The target was a stress-response A/B barrel domain-containing protein from Bacteroidota, and the sequence used may represent just one domain of it. The binder was a nanobody (VHH) of 121 residues. All structures and binding outcomes described here were predicted by computation, and none was measured in an assay.

Target sequence: MIHHIVMFKLSDTENRALKEHNKRELKKRLEALPPKIDVIRSMEVGINVKESPRAFDVVLVSTFDNLDDLETYRVHPAHQEVVSYVGQIREQTASVDYEM

Starting nanobody: QVQLQESGGGLVQAGGSLRLSCAASRSLSSIGAINWYRQPPGMQRELVATILWNGKTYYADSVKGRFTISRDRARNTVYLQMNSLKPEDTGVYYCNALPRRYGEDPFPHYWGQGTQVTVSS

Predicted complex (target, then binder):
């Protein structure tokens, strides 16, 4: 079982409503993936509720059977649409992939 | 680095067929996905078809049953067979590659220069 964890820090904007919209839109797009990508075993998306200098904005917590399934997910066209959206709104991402 | 060269575009009557080719500069085994996109006149690029490193394929609803993506691993070439062409299939078709097991976001995509497909009524 592979655990795929990604944290997203979204670009700051003068428009706080836009940043909150972007967090919800990212969550919506990520949550639309499991019906389209059959290798996803589980997926949870959280929006950070505690502001701090080190905090990120959105977290993805997902699982896959093996690394080949994770690669299938990564290159899947539905996922690539989300990656394109993320590229427009993110400042930084960080990830960990671990086996349990 | 992946260099991609498209060919096979042209002018064709509605109902006709074309086969597009996308020659890759490196082994297809090192590429996670090859995609065909098209850009209709005055519109944004849209995904048409995908073939993954493991041979699995995906199609846009608008082309299912008419288009077939395939590959020739010996020639490092991916094909798009386009049958029953319609005027709405007109556009510039681009080949796009996503390397297998490349690093994190943003994922690097490599693009060809495009080939024009024009379907006349």

The site was mostly helical, taking in target residues D68, E71, T72, R74, V75, P77, Q80 and V83, with strand and loop residues nearby. Numbering ran sequentially along each chain and followed no antibody scheme. In the starting model, the nanobody's CDR1 touched target V75, CDR2 lay against the stretch from D68 to P77, and CDR3 reached from D68 to R90. Each candidate was made from the current lead, initially the starting nanobody, and compared with it. All mutations were in the binder.

The first candidate carried L52I in CDR2, and predicted affinity rose. Leucine had packed on target V75, whereas isoleucine packed on both V75 and T72. Isoleucine is equally hydrophobic but branches closer to the backbone, a shape that probably fitted better against these two short side chains. This became the current lead.

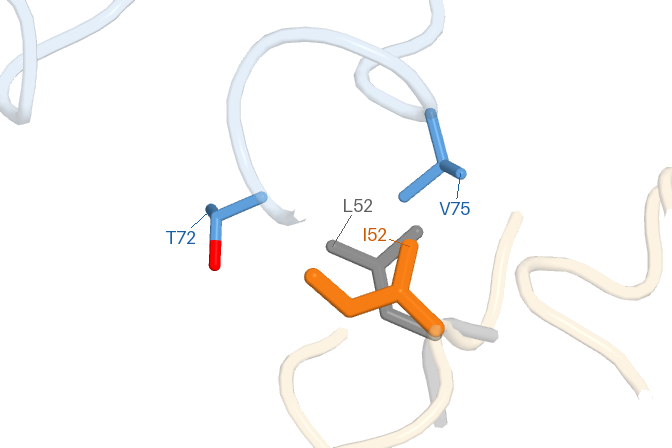
L52I is shown beside target T72 and V75, with the old side chain gray, the new one orange and target residues blue. Only one of the repeated predictions is pictured each time, with dashes for its possible hydrogen bonds; the text goes by what most predictions agree on, which may be fewer bonds.

With Y58N in CDR2 and P99Y in CDR3, the modelled interface deteriorated severely. Y58 had rested on target H76 and P77, and the backbone of P99 had hydrogen-bonded to target R74. The candidate could not be placed on the target with confidence, so its new contacts were unknown. Losing either the aromatic ring or proline's restraint on the loop could have contributed.

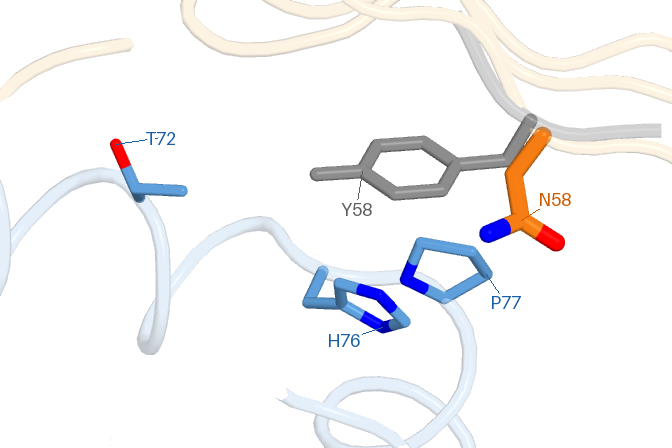
Y58N is shown with target T72, H76 and P77.

W53F in CDR2 and L98I in CDR3 were together predicted to be advantageous. Phenylalanine kept tryptophan's packing on target D68 and E71 and added T72, suggesting that the smaller ring sat more snugly along the helix. I98 touched target V75 and Q80, as leucine had. Their separate effects were unknown, and both mutations passed into the current lead.

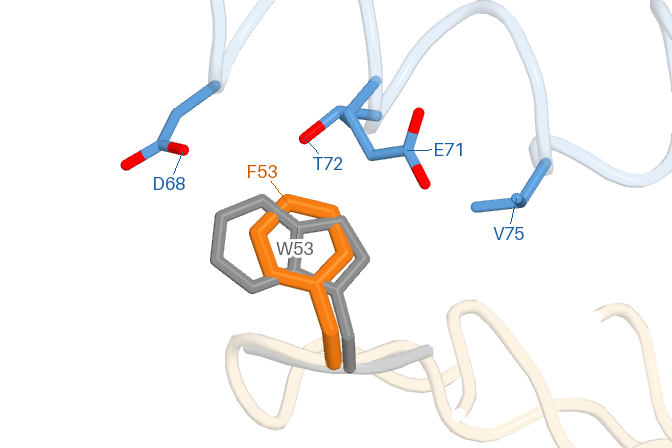
W53F is shown with target D68, E71, T72 and V75.

The next candidate combined G32L in CDR1 with D105Y in CDR3, and predicted affinity fell steeply. Both larger side chains turned glancing contacts into packing, L32 on target E71 and V75 and Y105 on target T93. However, binder R100 lost its salt bridge to D68, and binder R101 its backbone hydrogen bond to E71. The added bulk may have pushed CDR3 away from these acidic residues.

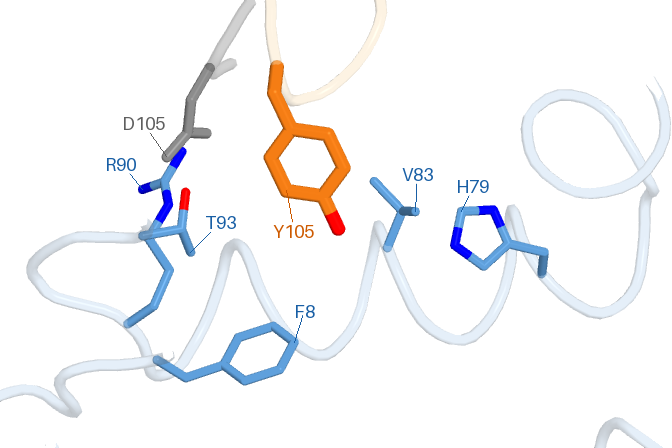
D105Y is shown with target F8, H79, V83, R90 and T93.

F53T, R100D and F107L, made together, were predicted to be highly damaging. Threonine held none of the contacts that F53 had made with target D68, E71 and T72. Aspartate at 100 gave up the salt bridge to D68 and brought a negative charge toward an acidic patch, while binder R101 lost its backbone bond to E71. L107 still packed on target V83 and added R74 and Q80, so the other two mutations were the likelier causes.

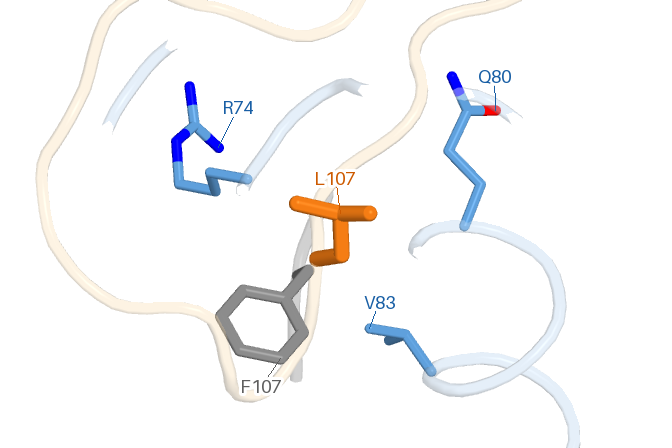
F107L is shown with target R74, Q80 and V83.

Three CDR3 mutations, R101G, P106A and H109Q, came next, and the modelled interface improved. Glycine kept the backbone hydrogen bond to target E71 but shed the salt bridge R101 had made to D68. Neither A106 nor Q109 held a steady contact, whereas P106 had grazed target R90 and H109 had hydrogen-bonded to target Q80. The contacts did not explain the gain, though a more flexible loop may have settled more comfortably. All three were carried into the current lead.

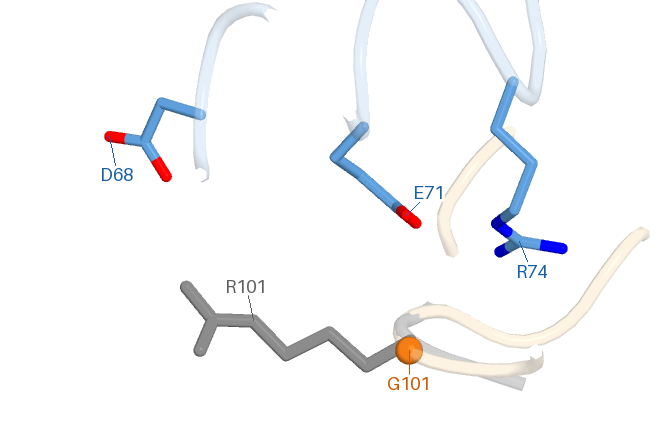
R101G is shown with target D68, E71 and R74.

Predicted affinity fell with G32Q alone. Glycine had only brushed target E71 and V75, whereas glutamine packed on E71 and hydrogen-bonded to it. Binder E104 also gained hydrogen bonds to target H4 and Y73. Yet F53 and R100 both lost hold of target D68, and R100 came off E71. As with leucine, a side chain at 32 seemed to gain local contact at its neighbours' expense.

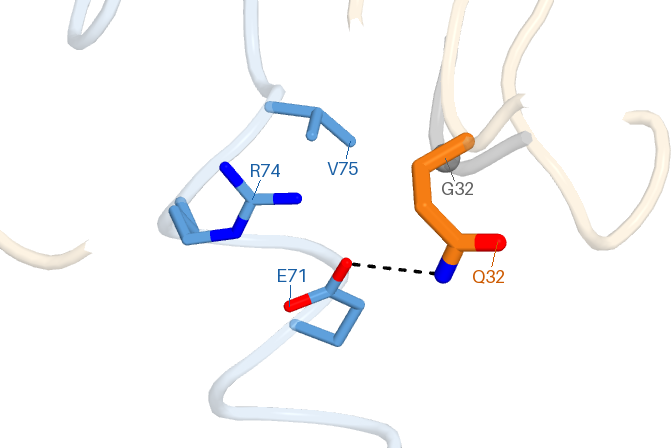
G32Q is shown with target E71, R74 and V75.

The combination of G32V, I98D and Y102W was predicted to be severely damaging. No reliable binding arrangement emerged to compare with the lead, in which I98 packed on target Q80 and the Y102 backbone bonded to target R74. Crowding at 32, a charge at the hydrophobic position 98 and a larger ring at 102 were all plausible causes.

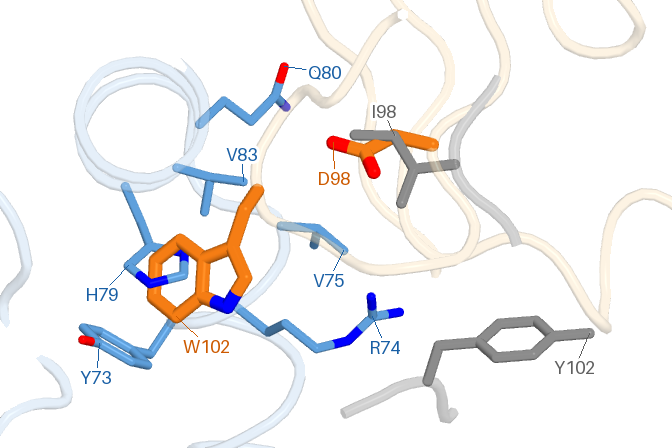
Y102W and I98D are shown with target Y73, R74, V75, H79, Q80 and V83, with the candidate laid onto the earlier design's pose.

For I52D with I98F and P99G, predicted affinity dropped sharply. Aspartate barely reached target T72 and V75, where isoleucine had packed. F98 extended its contact from target Q80 to V75 and V83, and G99 kept the backbone bond to R74. Binder R100 switched its salt bridge from D68 to E71, and F53 also left D68. Broader packing at 98 evidently did not compensate for the other changes.

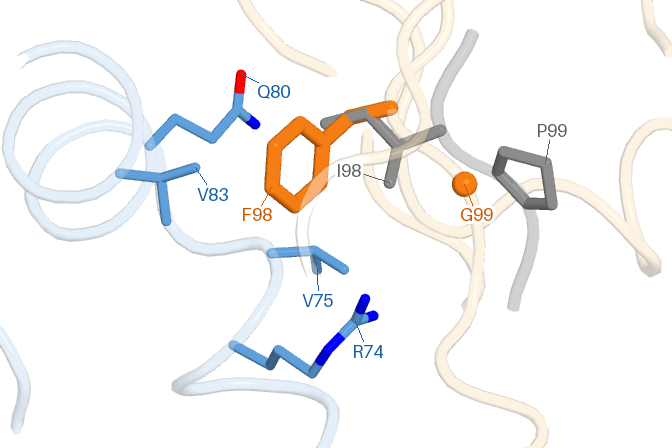
I98F and P99G are shown with target R74, V75, Q80 and V83.

Y102V was predicted to be tolerated, with essentially no change. The backbone hydrogen bond from Y102 to target R74 gave way to a faint contact with the same residue. Neither that bond nor the ring appeared essential, but valine offered no advantage and the current lead kept tyrosine.

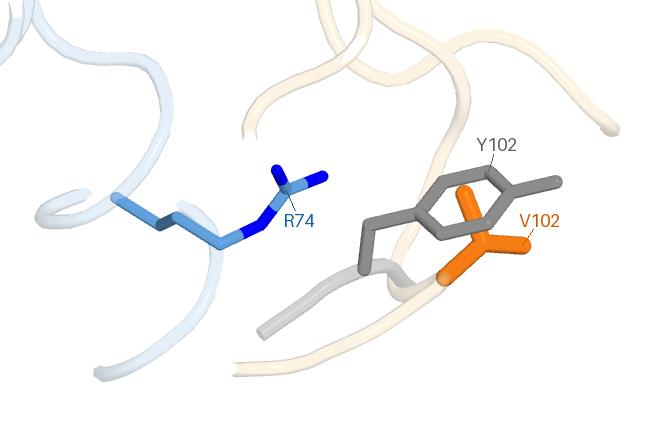
Y102V is shown with target R74.

When I98V was paired with Y102W, the modelled interface deteriorated greatly. Valine packed on target V75 in place of Q80, and tryptophan only skimmed E71 and R74, without the backbone bond. Binder N35 lost its hydrogen bond to Q80, F53 left T72 and Y58 left P77. New hydrogen bonds, from binder N54 to target T72 and from Y58 to target D38, suggested that the nanobody had shifted on the site.

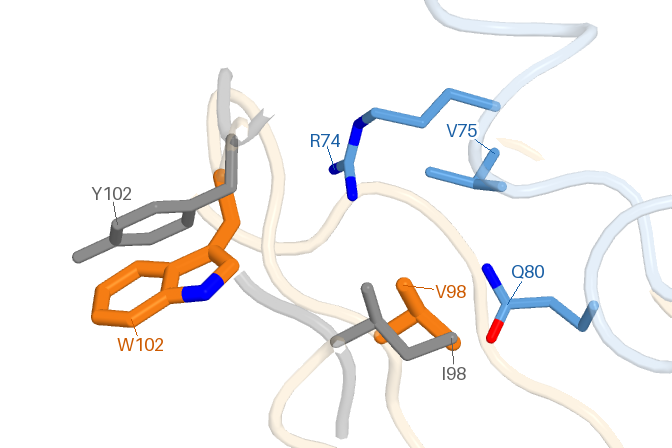
I98V and Y102W are shown with target R74, V75 and Q80.

A candidate bearing T50W, Y58M and D105N showed a large fall in predicted affinity. Tryptophan added target H76 to threonine's contact with P77, but methionine retained only a trace of tyrosine's packing there, and N105 loosened from target T93. Binder N35 lost its bond to Q80, although Q109 gained one and I98 reached V75. A big ring at 50 may have been a poor substitute for the one at 58.

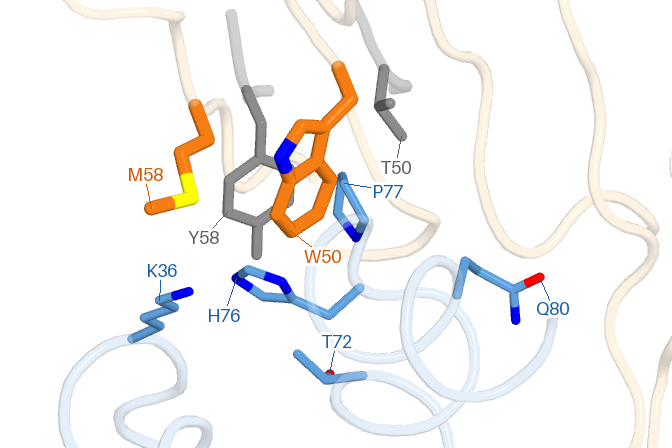
T50W and Y58M are shown with target K36, T72, H76, P77 and Q80.

Returning to leucine with I98L, alongside D105T, was predicted to be damaging. L98 packed on target V75 as well as Q80, while T105 kept little of aspartate's contact with target T93. Binder G101 gained a backbone bond to R74 and Y102 reached target L67, but the bond from N35 to Q80 disappeared. Either mutation might have repositioned CDR3, and the current lead kept I98 and D105.

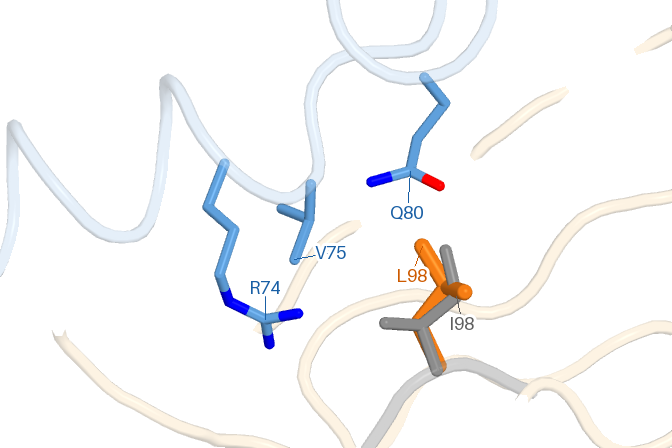
I98L is shown with target R74, V75 and Q80.

N54R in CDR2 left predicted affinity about level. Asparagine had hardly touched target T72, whereas arginine hydrogen-bonded to it, packed on D68 and formed a salt bridge with D69. Meanwhile binder R100 stopped packing on E71. That loss, or the cost of ordering a long, exposed side chain, may have cancelled the gains, and the mutation was not kept.

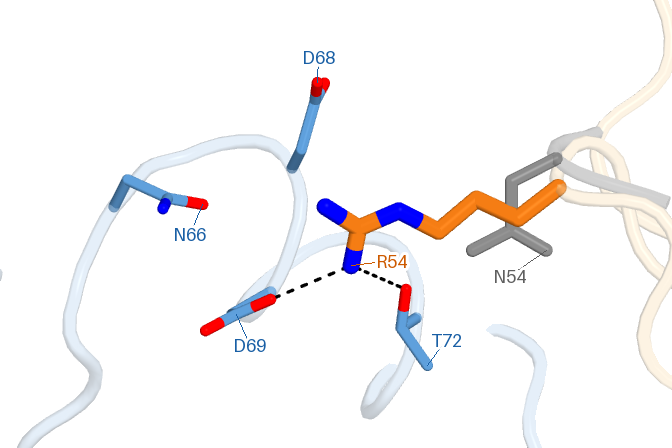
N54R is shown with target N66, D68, D69 and T72.

The modelled interface deteriorated markedly under I52L, I98V and E104S. Leucine at 52 again reached target V75 but not T72, consistent with the earlier preference for isoleucine. V98 packed on target V75 and Q80, while serine gave up E104's packing on target V6 and merely grazed H4. Binder F53 also slipped off D68. The loss may have been spread across both loops.

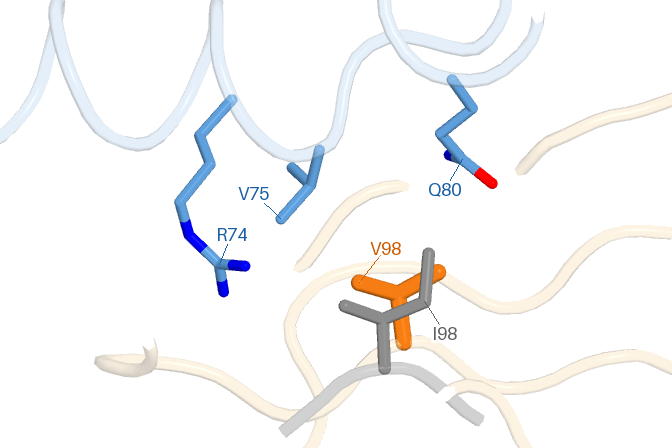
I98V is shown with target R74, V75 and Q80.

Predicted affinity fell a long way with F53G, I98R and F107V. Glycine left nothing to pack on target D68, E71 and T72. R98 still touched target Q80, and V107 contacted Q80 instead of R74 and V83. The N35 bond to Q80, the P99 bond to R74 and the Y58 packing on P77 all went, while binder N54, K56 and Y58 found new partners. Removing both phenyl rings probably let the nanobody slide.

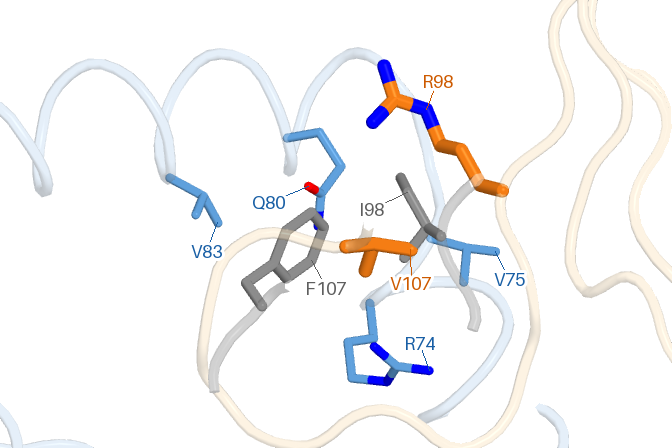
F107V and I98R are shown with target R74, V75, Q80 and V83.

N54S was predicted to be tolerated and made no appreciable difference. Serine lost asparagine's marginal contact with target T72. Since both a longer and a shorter side chain had been neutral, position 54 appeared to contribute little, and the current lead retained asparagine.

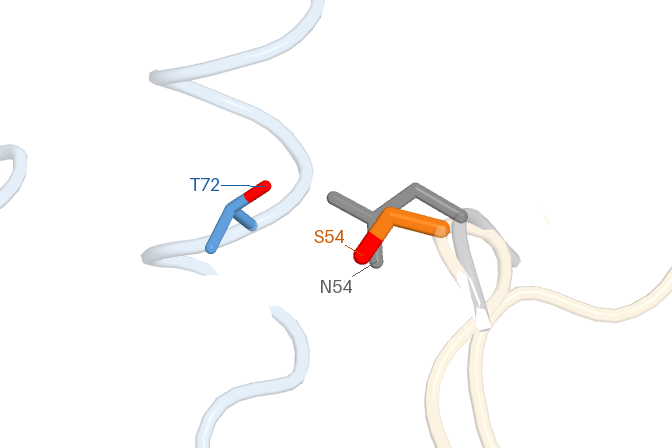
N54S is shown with target T72.

I98Q together with F107V was predicted to be very damaging. Glutamine only brushed target V75 and Q80, and valine kept a faint contact with R74 and none with V83. Binder N35 and P99 lost their hydrogen bonds to Q80 and R74, and R100 its packing on E71. The hydrophobic bulk at 98 and 107 may have been what seated CDR3 for those interactions.

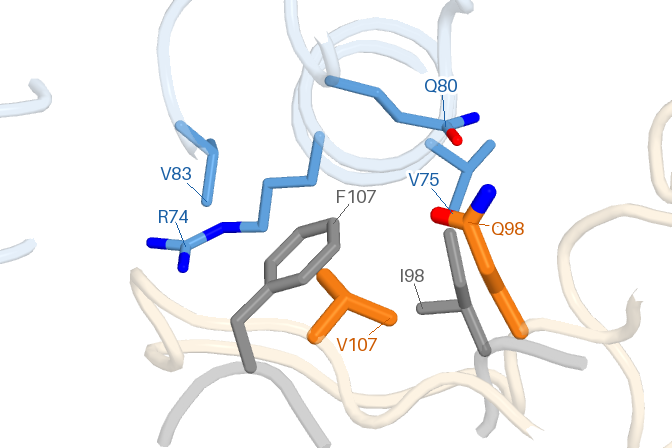
I98Q and F107V are shown with target R74, V75, Q80 and V83.

With I52D and P99Y, predicted affinity fell. Aspartate again made only slight contact with target T72 and V75, as expected of a charged group facing a largely nonpolar surface. Y99 preserved the backbone bond to target R74, which made position 52 the likelier cause, although neither mutation was tried alone.

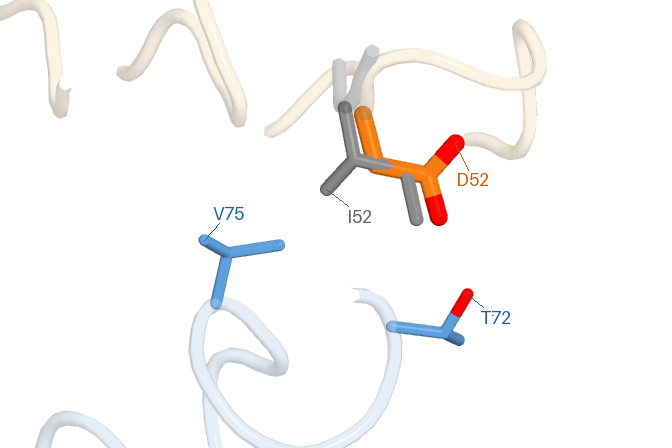
I52D is shown with target T72 and V75.

The best design overall was the lead carrying L52I, W53F, L98I, R101G, P106A and H109Q. Its predicted binding was far better than that of the starting nanobody, and its interface was modelled with confidence.

Final nanobody: QVQLQESGGGLVQAGGSLRLSCAASRSLSSIGAINWYRQPPGMQRELVATIIFNGKTYYADSVKGRFTISRDRARNTVYLQMNSLKPEDTGVYYCNAIPRGYGEDAFPQYWGQGTQVTVSS

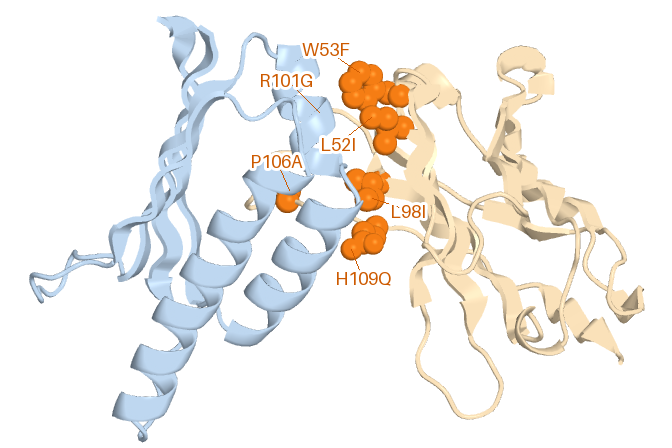
The whole final complex is shown with the target pale blue, the binder pale orange and side chains that differ from the start as orange spheres.

The predictions favored close hydrophobic packing along the target's helical surface. Isoleucine at binder position 52, against target T72 and V75, had the most direct support. Evidence from combined mutations pointed to phenylalanine at 53 over D68, E71 and T72, tyrosine at 58 over H76 and P77, isoleucine at 98 against Q80, and a large hydrophobic side chain at 107 over R74 and V83. Around this packing, the best model had salt bridges from binder R100 to target D68 and from K56 to D38, a hydrogen bond from N35 to Q80, and CDR3 backbone bonds to E71 and R74.

Position 54 accepted arginine or serine, and 102 accepted valine. The predictions disfavored enlarging G32 and, within combinations, placing an acid at 52 or 100, a polar or charged residue at 98, or a small one at 53 or 107. Extra contacts gave no predicted benefit when they came at the cost of the binder's hold on target D68 or the N35 bond to Q80.